The starting design is a nanobody (VHH) modelled against a bacterial helix-turn-helix domain-containing protein.

Target: MAHQETGAERLLTEAEVADRLSVKRQTLQAWRARGHGPGFIKVGAAVRYSSAAVAAWLATRTVTPRVGRGGVAL

Starting binder: QVQLVESGGGLVQAGGSLRLSCGASGTSYIPPNMGWYRQASGKQRELVASIFINGITDYADSVKGRFTISRDNAKNTVYLQMNSLKPEDTAVYYCKAIELEGLDLSSYWGQGTQVTVSS

Here is the predicted structure of the unmutated complex.
Amino acid sequence: MAHQETGAERLLTEAEVADRLSVKRQTLQAWRARGHGPGFIKVGAAVRYSSAAVAAWLATRTVTPRVGRGGVAL
Amino acid sequence: QVQLVESGGGLVQAGGSLRLSCGASGTSYIPPNMGWYRQASGKQRELVASIFINGITDYADSVKGRFTISRDNAKNTVYLQMNSLKPEDTAVYYCKAIELEGLDLSSYWGQGTQVTVSS
């Protein structure tokens, strides 16, 4: 058994998420306005994201692993 | 593990074009997002363009309409076509790839390639 403290699950700012996803902050803003993009919460007027919500959203944007002939992943 | 190798940089006159390439070397998974950043001397590194595996793109306002990002998933390579280059585009251009392992999101960076646009 190991005590794991890695990957602190802190809330991320809009700027941090934009950097992690390689998109503009404006793009995140537009996604939120349209009901797209990673899940977020409001803390007062501030928008925050969990790292898990960002990862989950990105996973839904991944095309099904390149299924080759016969079901072999590329 | 994924290693990124950029190519295509160089010296070009204003108004010219260059095409940057970034290929993943080694056995690897297709990154869900790849992109280009640039850093001019004395400035912060900034996003230039990125492309998701499903083809969705994002561009910095300063390059929109002049630069085009594309990717070839079969070759695990991303390209940046840079047209109508300006001296202000002079910078080291870095390739970036995002890796997702379970819920852990991390990134890999290339070594960078110099682009110099003379007036």
């Amino acid at each position: 058994m190991a005590h794991q403290e890695t990957g602190a699950e802190r809330l991320l700012t809009e700027a941090e998420v934009a950097d992690r996803l390689s998109v503009k902050r404006q793009t995140l803003q537009a996604w939120r306005a349209r009901g797209h993009g990673p899940g977020f919460i409001k803390v007062g007027a501030a928008v925050r994201y969990s790292s898990a919500a960002v990862a989950a959203w990105l996973a839904t944007r991944t095309v099904t692993p390149r299924v080759g002939r016969g079901g072999v992943a590329l | 593990q994924v290693q990124l190798v950029e190519s295509g940089g160089g010296l070009v006159q204003a108004g010219g074009s260059l095409r940057l390439s970034c290929g993943a070397s080694g056995t690897s998974y297709i990154p869900p997002n790849m992109g280009w950043y640039r850093q001019a001397s004395g400035k912060q590194r900034e996003l230039v363009a990125s492309i998701f595996i499903n083809g969705i793109t994002d561009y910095a306002d300063s390059v929109k309409g002049r630069f085009t990002i594309s990717r070839d998933n079969a070759k695990n390579t991303v390209y940046l076509q840079m047209n109508s280059l300006k001296p202000e585009d002079t910078a080291v251009y870095y390739c970036k790839a995002i890796e997702l392992e379970g819920l852990d999101l991390s990134s890999y960076w290339g070594q960078g390639t110099q682009v110099t646009v003379s007036s």

Residues are numbered sequentially along each chain, not by an antibody scheme. All structures and binding effects here come from computation rather than experiment.

The binder's framework and CDR2 meet a short target loop. Y37, L47 and S50 gather around target S22, which also hydrogen-bonds to K96 of CDR3, while binder D58 and D61 form salt bridges with target K24. Beside this polar region, F52 lies against target V23, W31, W57 and L58. Binder P32, L100 and L103 cover the target helix bearing A55, L58 and A59, and L105 rests on target R20.

Each variant is built from the best design so far, called the parent sequence, and its replacements carry forward only if it is predicted to improve on that parent.

## Variant 1: N33F, L100I, L105K

With N33F, L100I and L105K, the binder likely ranks far below the parent sequence. It adopts a different pose: F33 reaches target L58, I100 leaves the A55 helix for target V23 and W31, and K105 trades target R20 for hydrogen bonds to W57 and T60. New contacts need not mean progress when they come at the expense of the original arrangement.

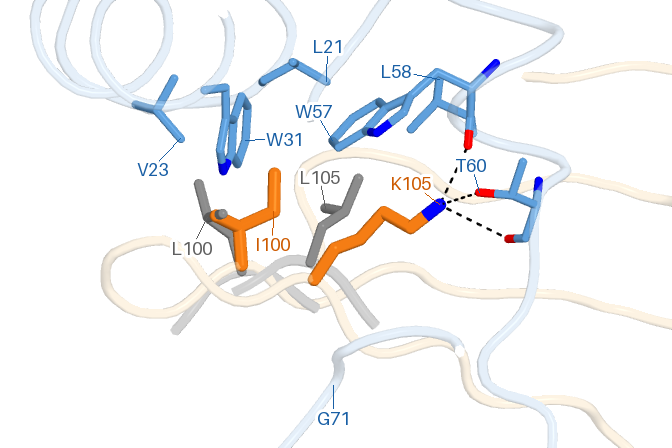
L105K and L100I near target V23, W31, W57 and T60, with the old binder laid onto the new pose (old side chains gray, new ones orange, target residues blue). These views use one predicted model apiece and draw its polar contacts as dashes; a bond that most other predictions lack is treated as absent in the text.

## Variant 2: N33I, I56E, L103T

For N33I, I56E and L103T, the computed outcome against the parent sequence is positive for binding. Where N33 only grazed target L21 and S22, I33 packs against target L21 and L58. Position 56, previously without a steady contact, gains a salt bridge to target R61. T103 hardly reaches target A55, but L105 now covers A55 and L58, while I98 loses target L21. The hydrophobic fit and the charge pair are both plausible contributors. This becomes the parent sequence.

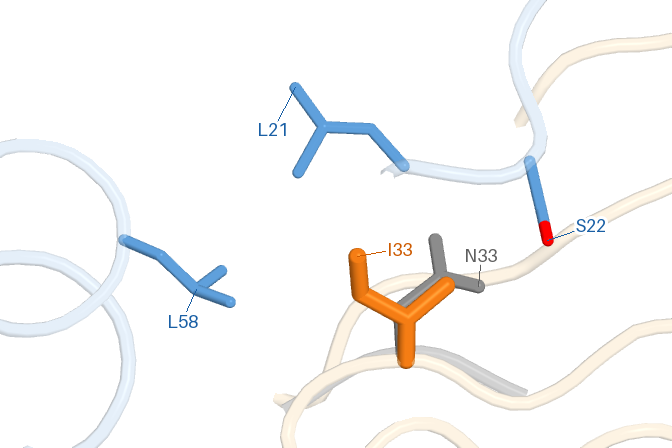
N33I beside target L21, S22 and L58.

## Variant 3: S50H, F52K, E56D

Following S50H, F52K and E56D, the binder is expected to hold the target far less tightly. No reliable pose emerges, so only the old contacts can guide us. Histidine may crowd the spot where S50 hydrogen-bonds to the backbone of target S22, and lysine puts a charge where F52 met a hydrophobic patch. D56 shortens the partner of target R61.

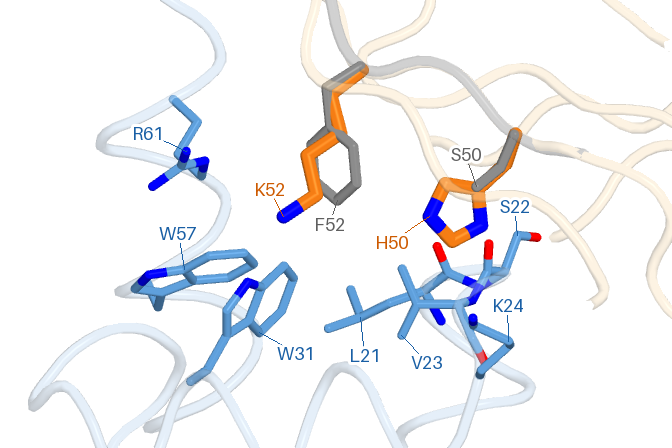
F52K and S50H, laid onto the earlier pose, near target S22, V23, W31 and W57.

## Variant 4: Y29N, L100E, D104P

Against the parent sequence, the Y29N, L100E, D104P variant loses heavily on predicted affinity. L100 covered target A55, L58 and A59, whereas E100 merely brushes target T62. P104 gains packing on target R20, and position 29 has no steady contact before or after. The likeliest cost is the exchange of leucine for a charged group beside a nonpolar surface.

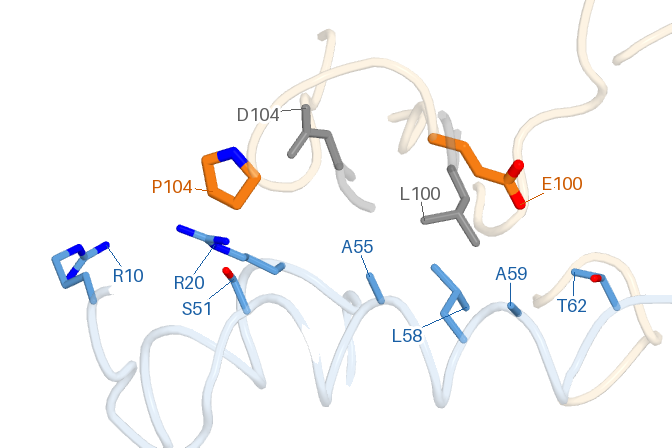
L100E and D104P with target R20, A55, L58, A59 and T62.

## Variant 5: P32A, N54R

Against the target, the P32A, N54R variant is predicted to perform better than the parent sequence. A32 keeps proline's contact with target L58, and I98 regains target L21. N54 scarcely met target R61, but R54 packs along it and hydrogen-bonds to the backbone of target V63. These gains may outweigh the repulsion between two nearby arginines. Both replacements enter the parent sequence.

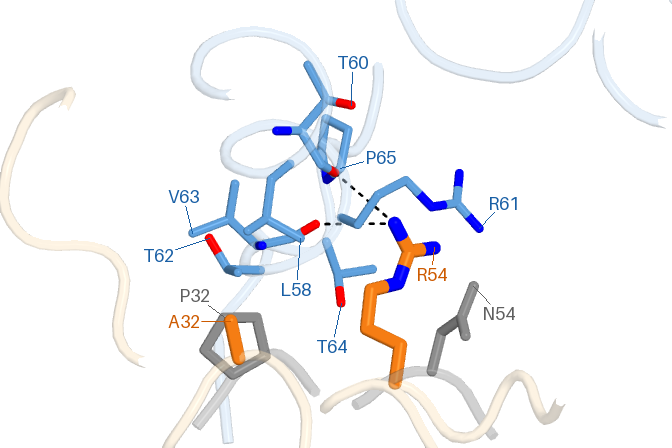
N54R and P32A with target L58, R61 and V63.

## Variant 6: I33L, I53Q, E56W

With I33L, I53Q and E56W, the binder likely falls well below the parent sequence, and its placement is uncertain. Tryptophan cannot maintain the salt bridge from E56 to target R61. The other replacements alter side chains that packed, I33 against target L21 and L58, and I53 against target T62. Their separate costs are unknown.

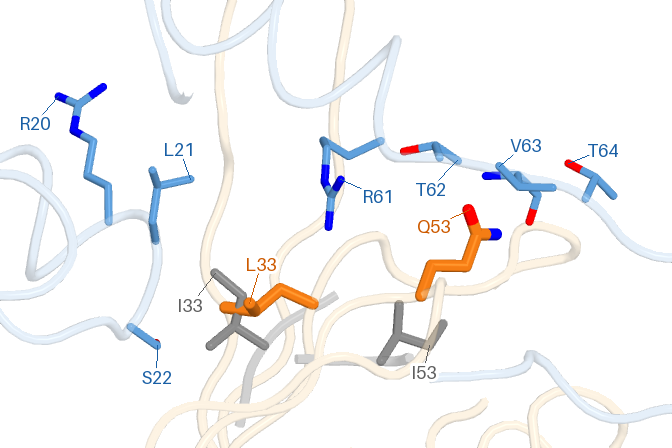
I53Q and I33L near target L21, R61 and T62.

## Variant 7: A32M, S50R

For A32M and S50R, the computed outcome is strongly negative for binding. The model cannot settle on a pose. Both replacements enlarge small residues in direct contact, A32 with target L58 and S50 with target S22, so crowding is a reasonable suspicion.

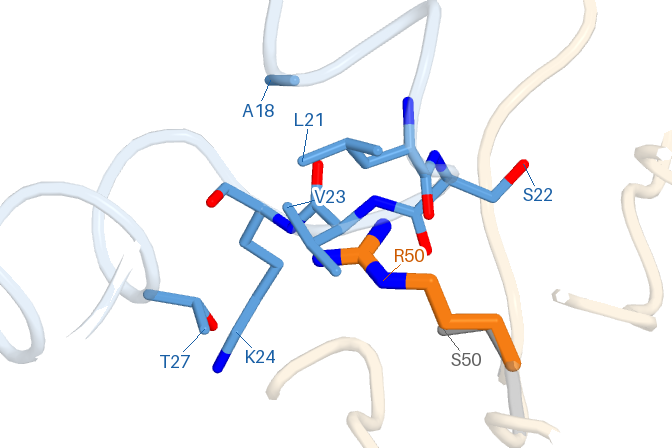
S50R, laid onto the earlier pose, near target S22, V23 and K24.

## Variant 8: Y29S, I98T, E101R

Following Y29S, I98T and E101R, the binder is predicted to grip the target more tightly. The contacts do not explain why. Positions 29 and 101 have no steady partner before or after, T98 gives up packing on target L21 for a faint touch on R20, and F52 loses target W31. All three replacements join the parent sequence.

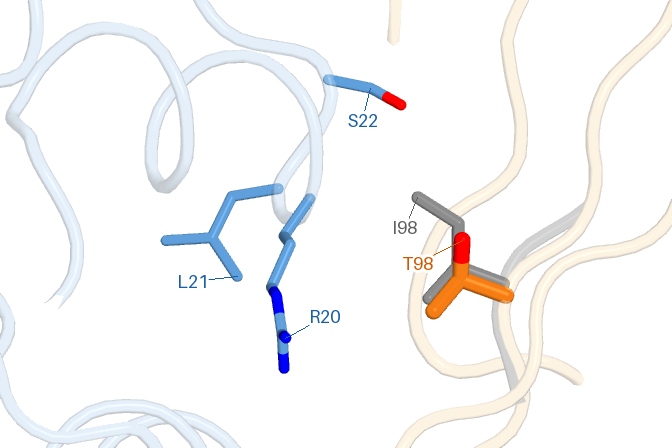
I98T beside target R20, L21 and S22.

## Variant 9: T98N, L105F

Against the parent sequence, the T98N, L105F variant loses on predicted affinity. N98 adds hydrogen bonds to target S22 and the backbone of target R20. F105 keeps target L58 but exchanges A55 for R20. The ring may fit the helix less well, and new hydrogen bonds may gain little because they replace bonds to water.

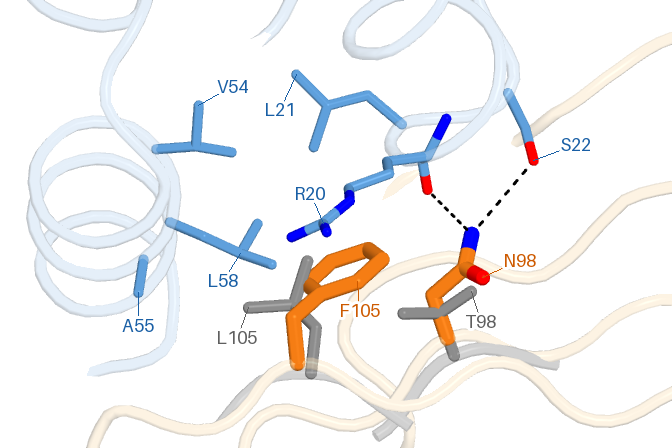
L105F and T98N with target R20, S22, A55 and L58.

## Variant 10: S50A, F52M, T98L

Against the target, the S50A, F52M, T98L variant is expected to perform much worse than the parent sequence. A50 still touches target S22 but has no hydroxyl to bond with its backbone. M52 meets target W31 and W57, abandoning V23 and L58, and L98 makes only glancing contacts. Binder Y37 and K96 gain hydrogen bonds to the target backbone, apparently too little compensation.

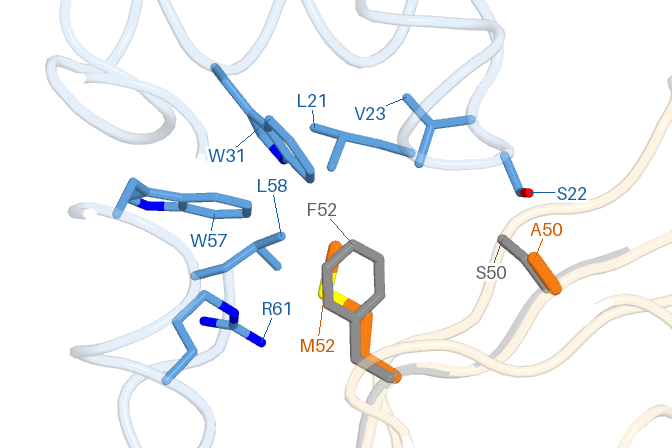
F52M and S50A with target S22, V23, W31, W57 and L58.

## Variant 11: I53F, D58F, L105Y

With I53F, D58F and L105Y, the binder likely ranks far beneath the parent sequence. Binder D58 paired with the charge of target K24 and hydrogen-bonded to both its backbone and target T27. F58 offers only packing, on target V23, T27 and W31, and the backbone bond from Y59 to target K24 disappears too. Y105 leaves target A55 and L58 for R20, while F53 retains target T62. The dismantled polar network is a likely cost.

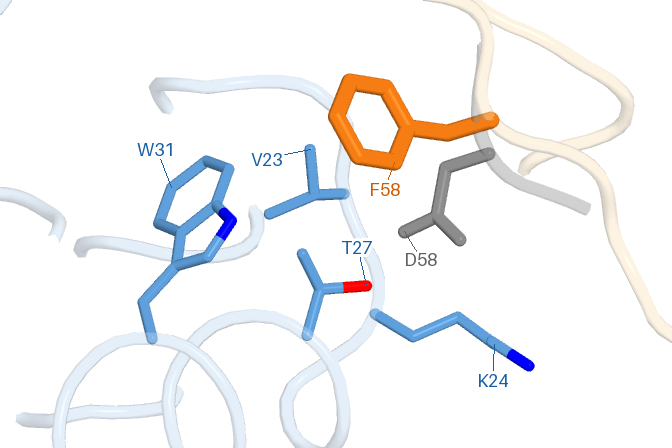
D58F with target V23, K24, T27 and W31.

## Variant 12: I33L, I53E, T98P

For I33L, I53E and T98P, the computed effect on binding is sharply negative. The pose shifts. L33 keeps target L21 but swaps L58 for W57, and E53 leaves target T62 for a salt bridge with R61. P98 picks up target L58, and CDR1 gains backbone bonds to target R61 and V63. However, A32 and F52 both lose target L58, suggesting that the shift disrupts the hydrophobic center.

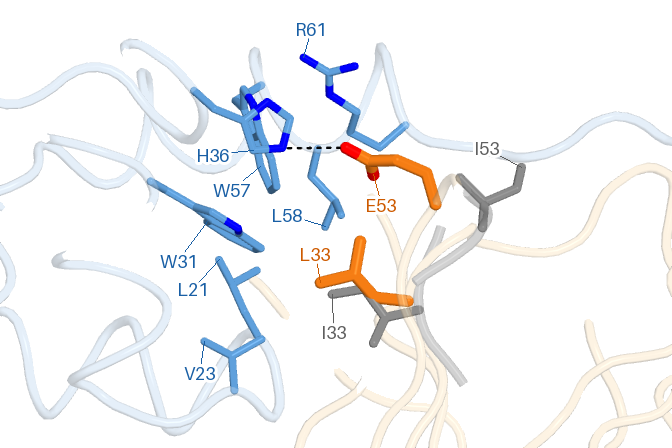
I33L and I53E near target L21, W57, L58 and R61, with the old binder laid onto the new pose.

## Variant 13: R54D, E56D, L105I

Following R54D, E56D and L105I, the binder should hold the target about as tightly as the parent sequence, by prediction. D54 and D56 both form salt bridges with target R61, but R54's packing on target P65 and its bond to target V63 are gone. I105 keeps target A55 and L58 and adds R20 and V54. Gains and losses may cancel, and the parent sequence stays.

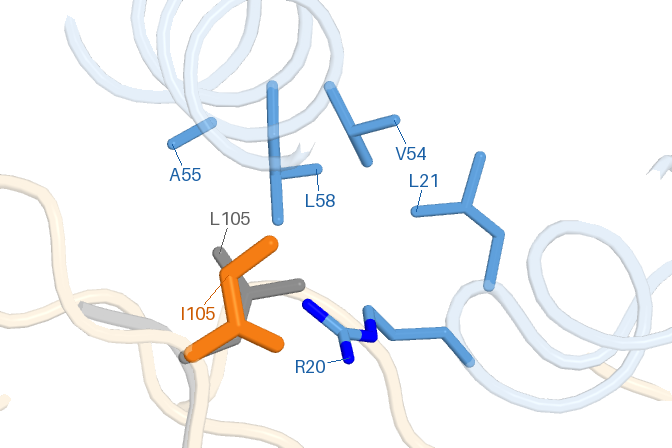
L105I with target R20, V54, A55 and L58.

## Variant 14: A32F, D58E, L100N

Against the parent sequence, the A32F, D58E, L100N variant loses by a wide margin on predicted affinity. E58 preserves the salt bridge to target K24 and the bond to T27, yet both it and Y59 lose their backbone-mediated bonds to K24. N100 hydrogen-bonds to target A55 but releases L58 and A59, while F32 adds target T62. Even with a new salt bridge from D104 to target R20, the result suggests that keeping a charge cannot substitute for keeping the fit.

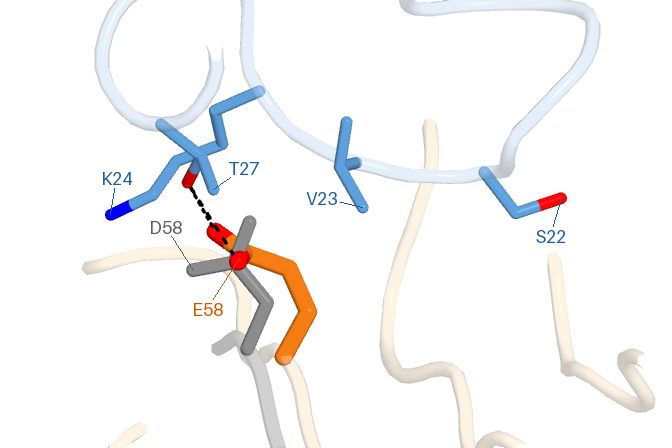
D58E with target V23, K24 and T27.

## Variant 15: I33M, Y59N

Against the target, the I33M, Y59N variant is modelled to perform worse than the parent sequence. N59 retains the hydrogen bond to target K24, which uses the binder's backbone. M33 keeps target L21 but loses L58, while F52 regains target W31. Isoleucine's branched shape may bridge the two target leucines better, although the missing tyrosine could also matter.

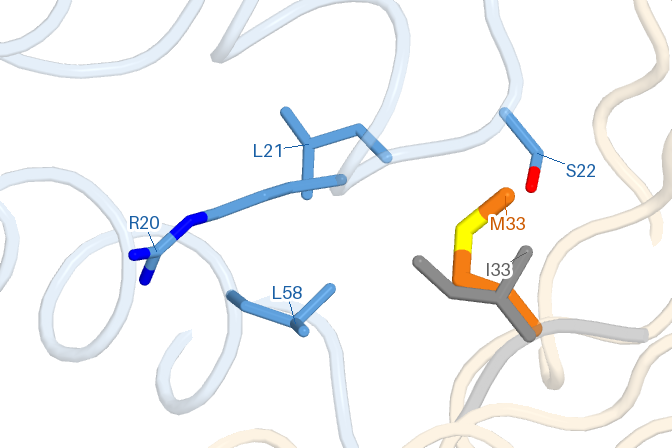
I33M with target L21 and L58.

## Variant 16: I33Y, D58L, L105V

With I33Y, D58L and L105V, the binder likely ranks a long way below the parent sequence. No dependable pose is found. Leucine cannot reproduce the polar bonds of binder D58 to target K24 and T27. Tyrosine may be too bulky between target L21 and L58, and valine has less reach toward target A55 and L58.

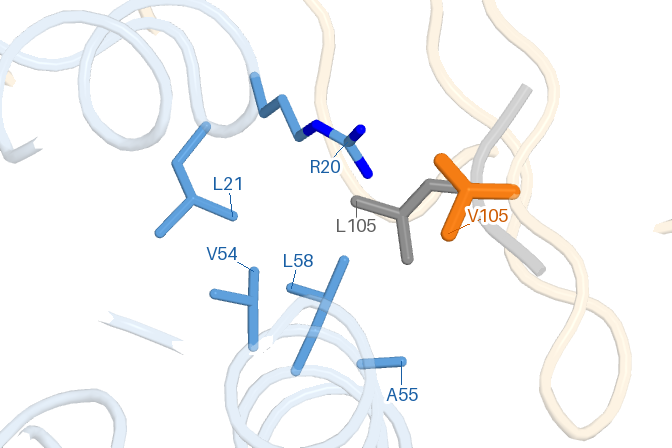
L105V, laid onto the earlier pose, near target A55 and L58.

## Variant 17: D58V, Y59D, L100F

For D58V, Y59D and L100F, the computed outcome is heavily negative for binding. V58 retains only target V23, and D59 has no steady contact, so neither holds target K24. F100 preserves leucine's contacts and adds target T62, though L105 loses target A55. The loss of the bonds around target K24 is the more evident explanation.

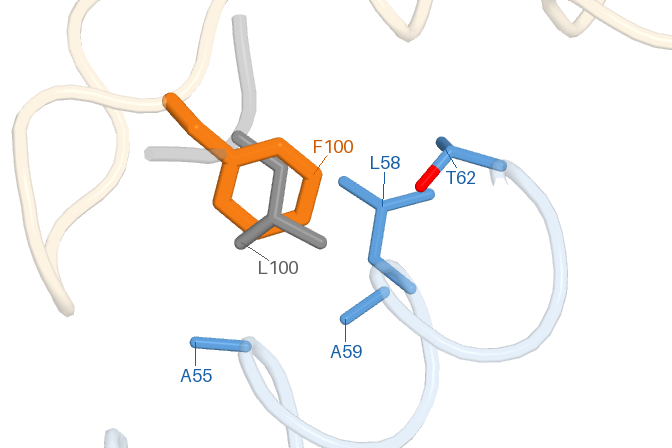
L100F with target A55, L58, A59 and T62.

## The resulting design

The best design is variant 8, which carries Y29S, P32A, N33I, N54R, I56E, I98T, E101R and L103T. Its interface is modelled with confidence, and its predicted binding is far better than that of the start.

Final binder: QVQLVESGGGLVQAGGSLRLSCGASGTSSIPAIMGWYRQASGKQRELVASIFIRGETDYADSVKGRFTISRDNAKNTVYLQMNSLKPEDTAVYYCKATELRGTDLSSYWGQGTQVTVSS

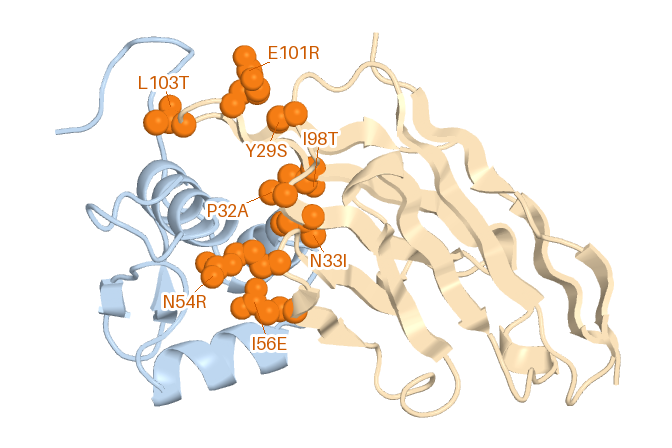
The final complex, with the target pale blue, the binder pale orange and side chains that differ from the start as orange spheres.

Because replacements came in groups, preferences at single positions remain inferences. The predictions favor a hydrophobic center built around target L58: a small residue at binder position 32, isoleucine at 33 reaching target L21, phenylalanine at 52 covering target V23 and W57, and leucine at 100 along the helix. Position 105 appears to suit leucine or isoleucine.

At the target's S22–K24 loop, the predictions favor precise polar contacts. Binder S50 supplies a small hydroxyl, supported by Y37 and K96, and binder D58 engages target K24 and T27. Every variant replacing either S50 or D58 is predicted to fare far worse, even the one with glutamate at 58. Near target R61, the favored arrangement is an acid at binder position 56, isoleucine at 53, and an arginine at 54 that reaches the target backbone, though aspartate at 54 appears in a comparable design.

The predictions argue against bulk at binder positions 32 and 50, aromatic rings at 33 and 105, polar or charged side chains at 52 and 100, and extra contacts gained by displacing the binder from these two neighboring patches.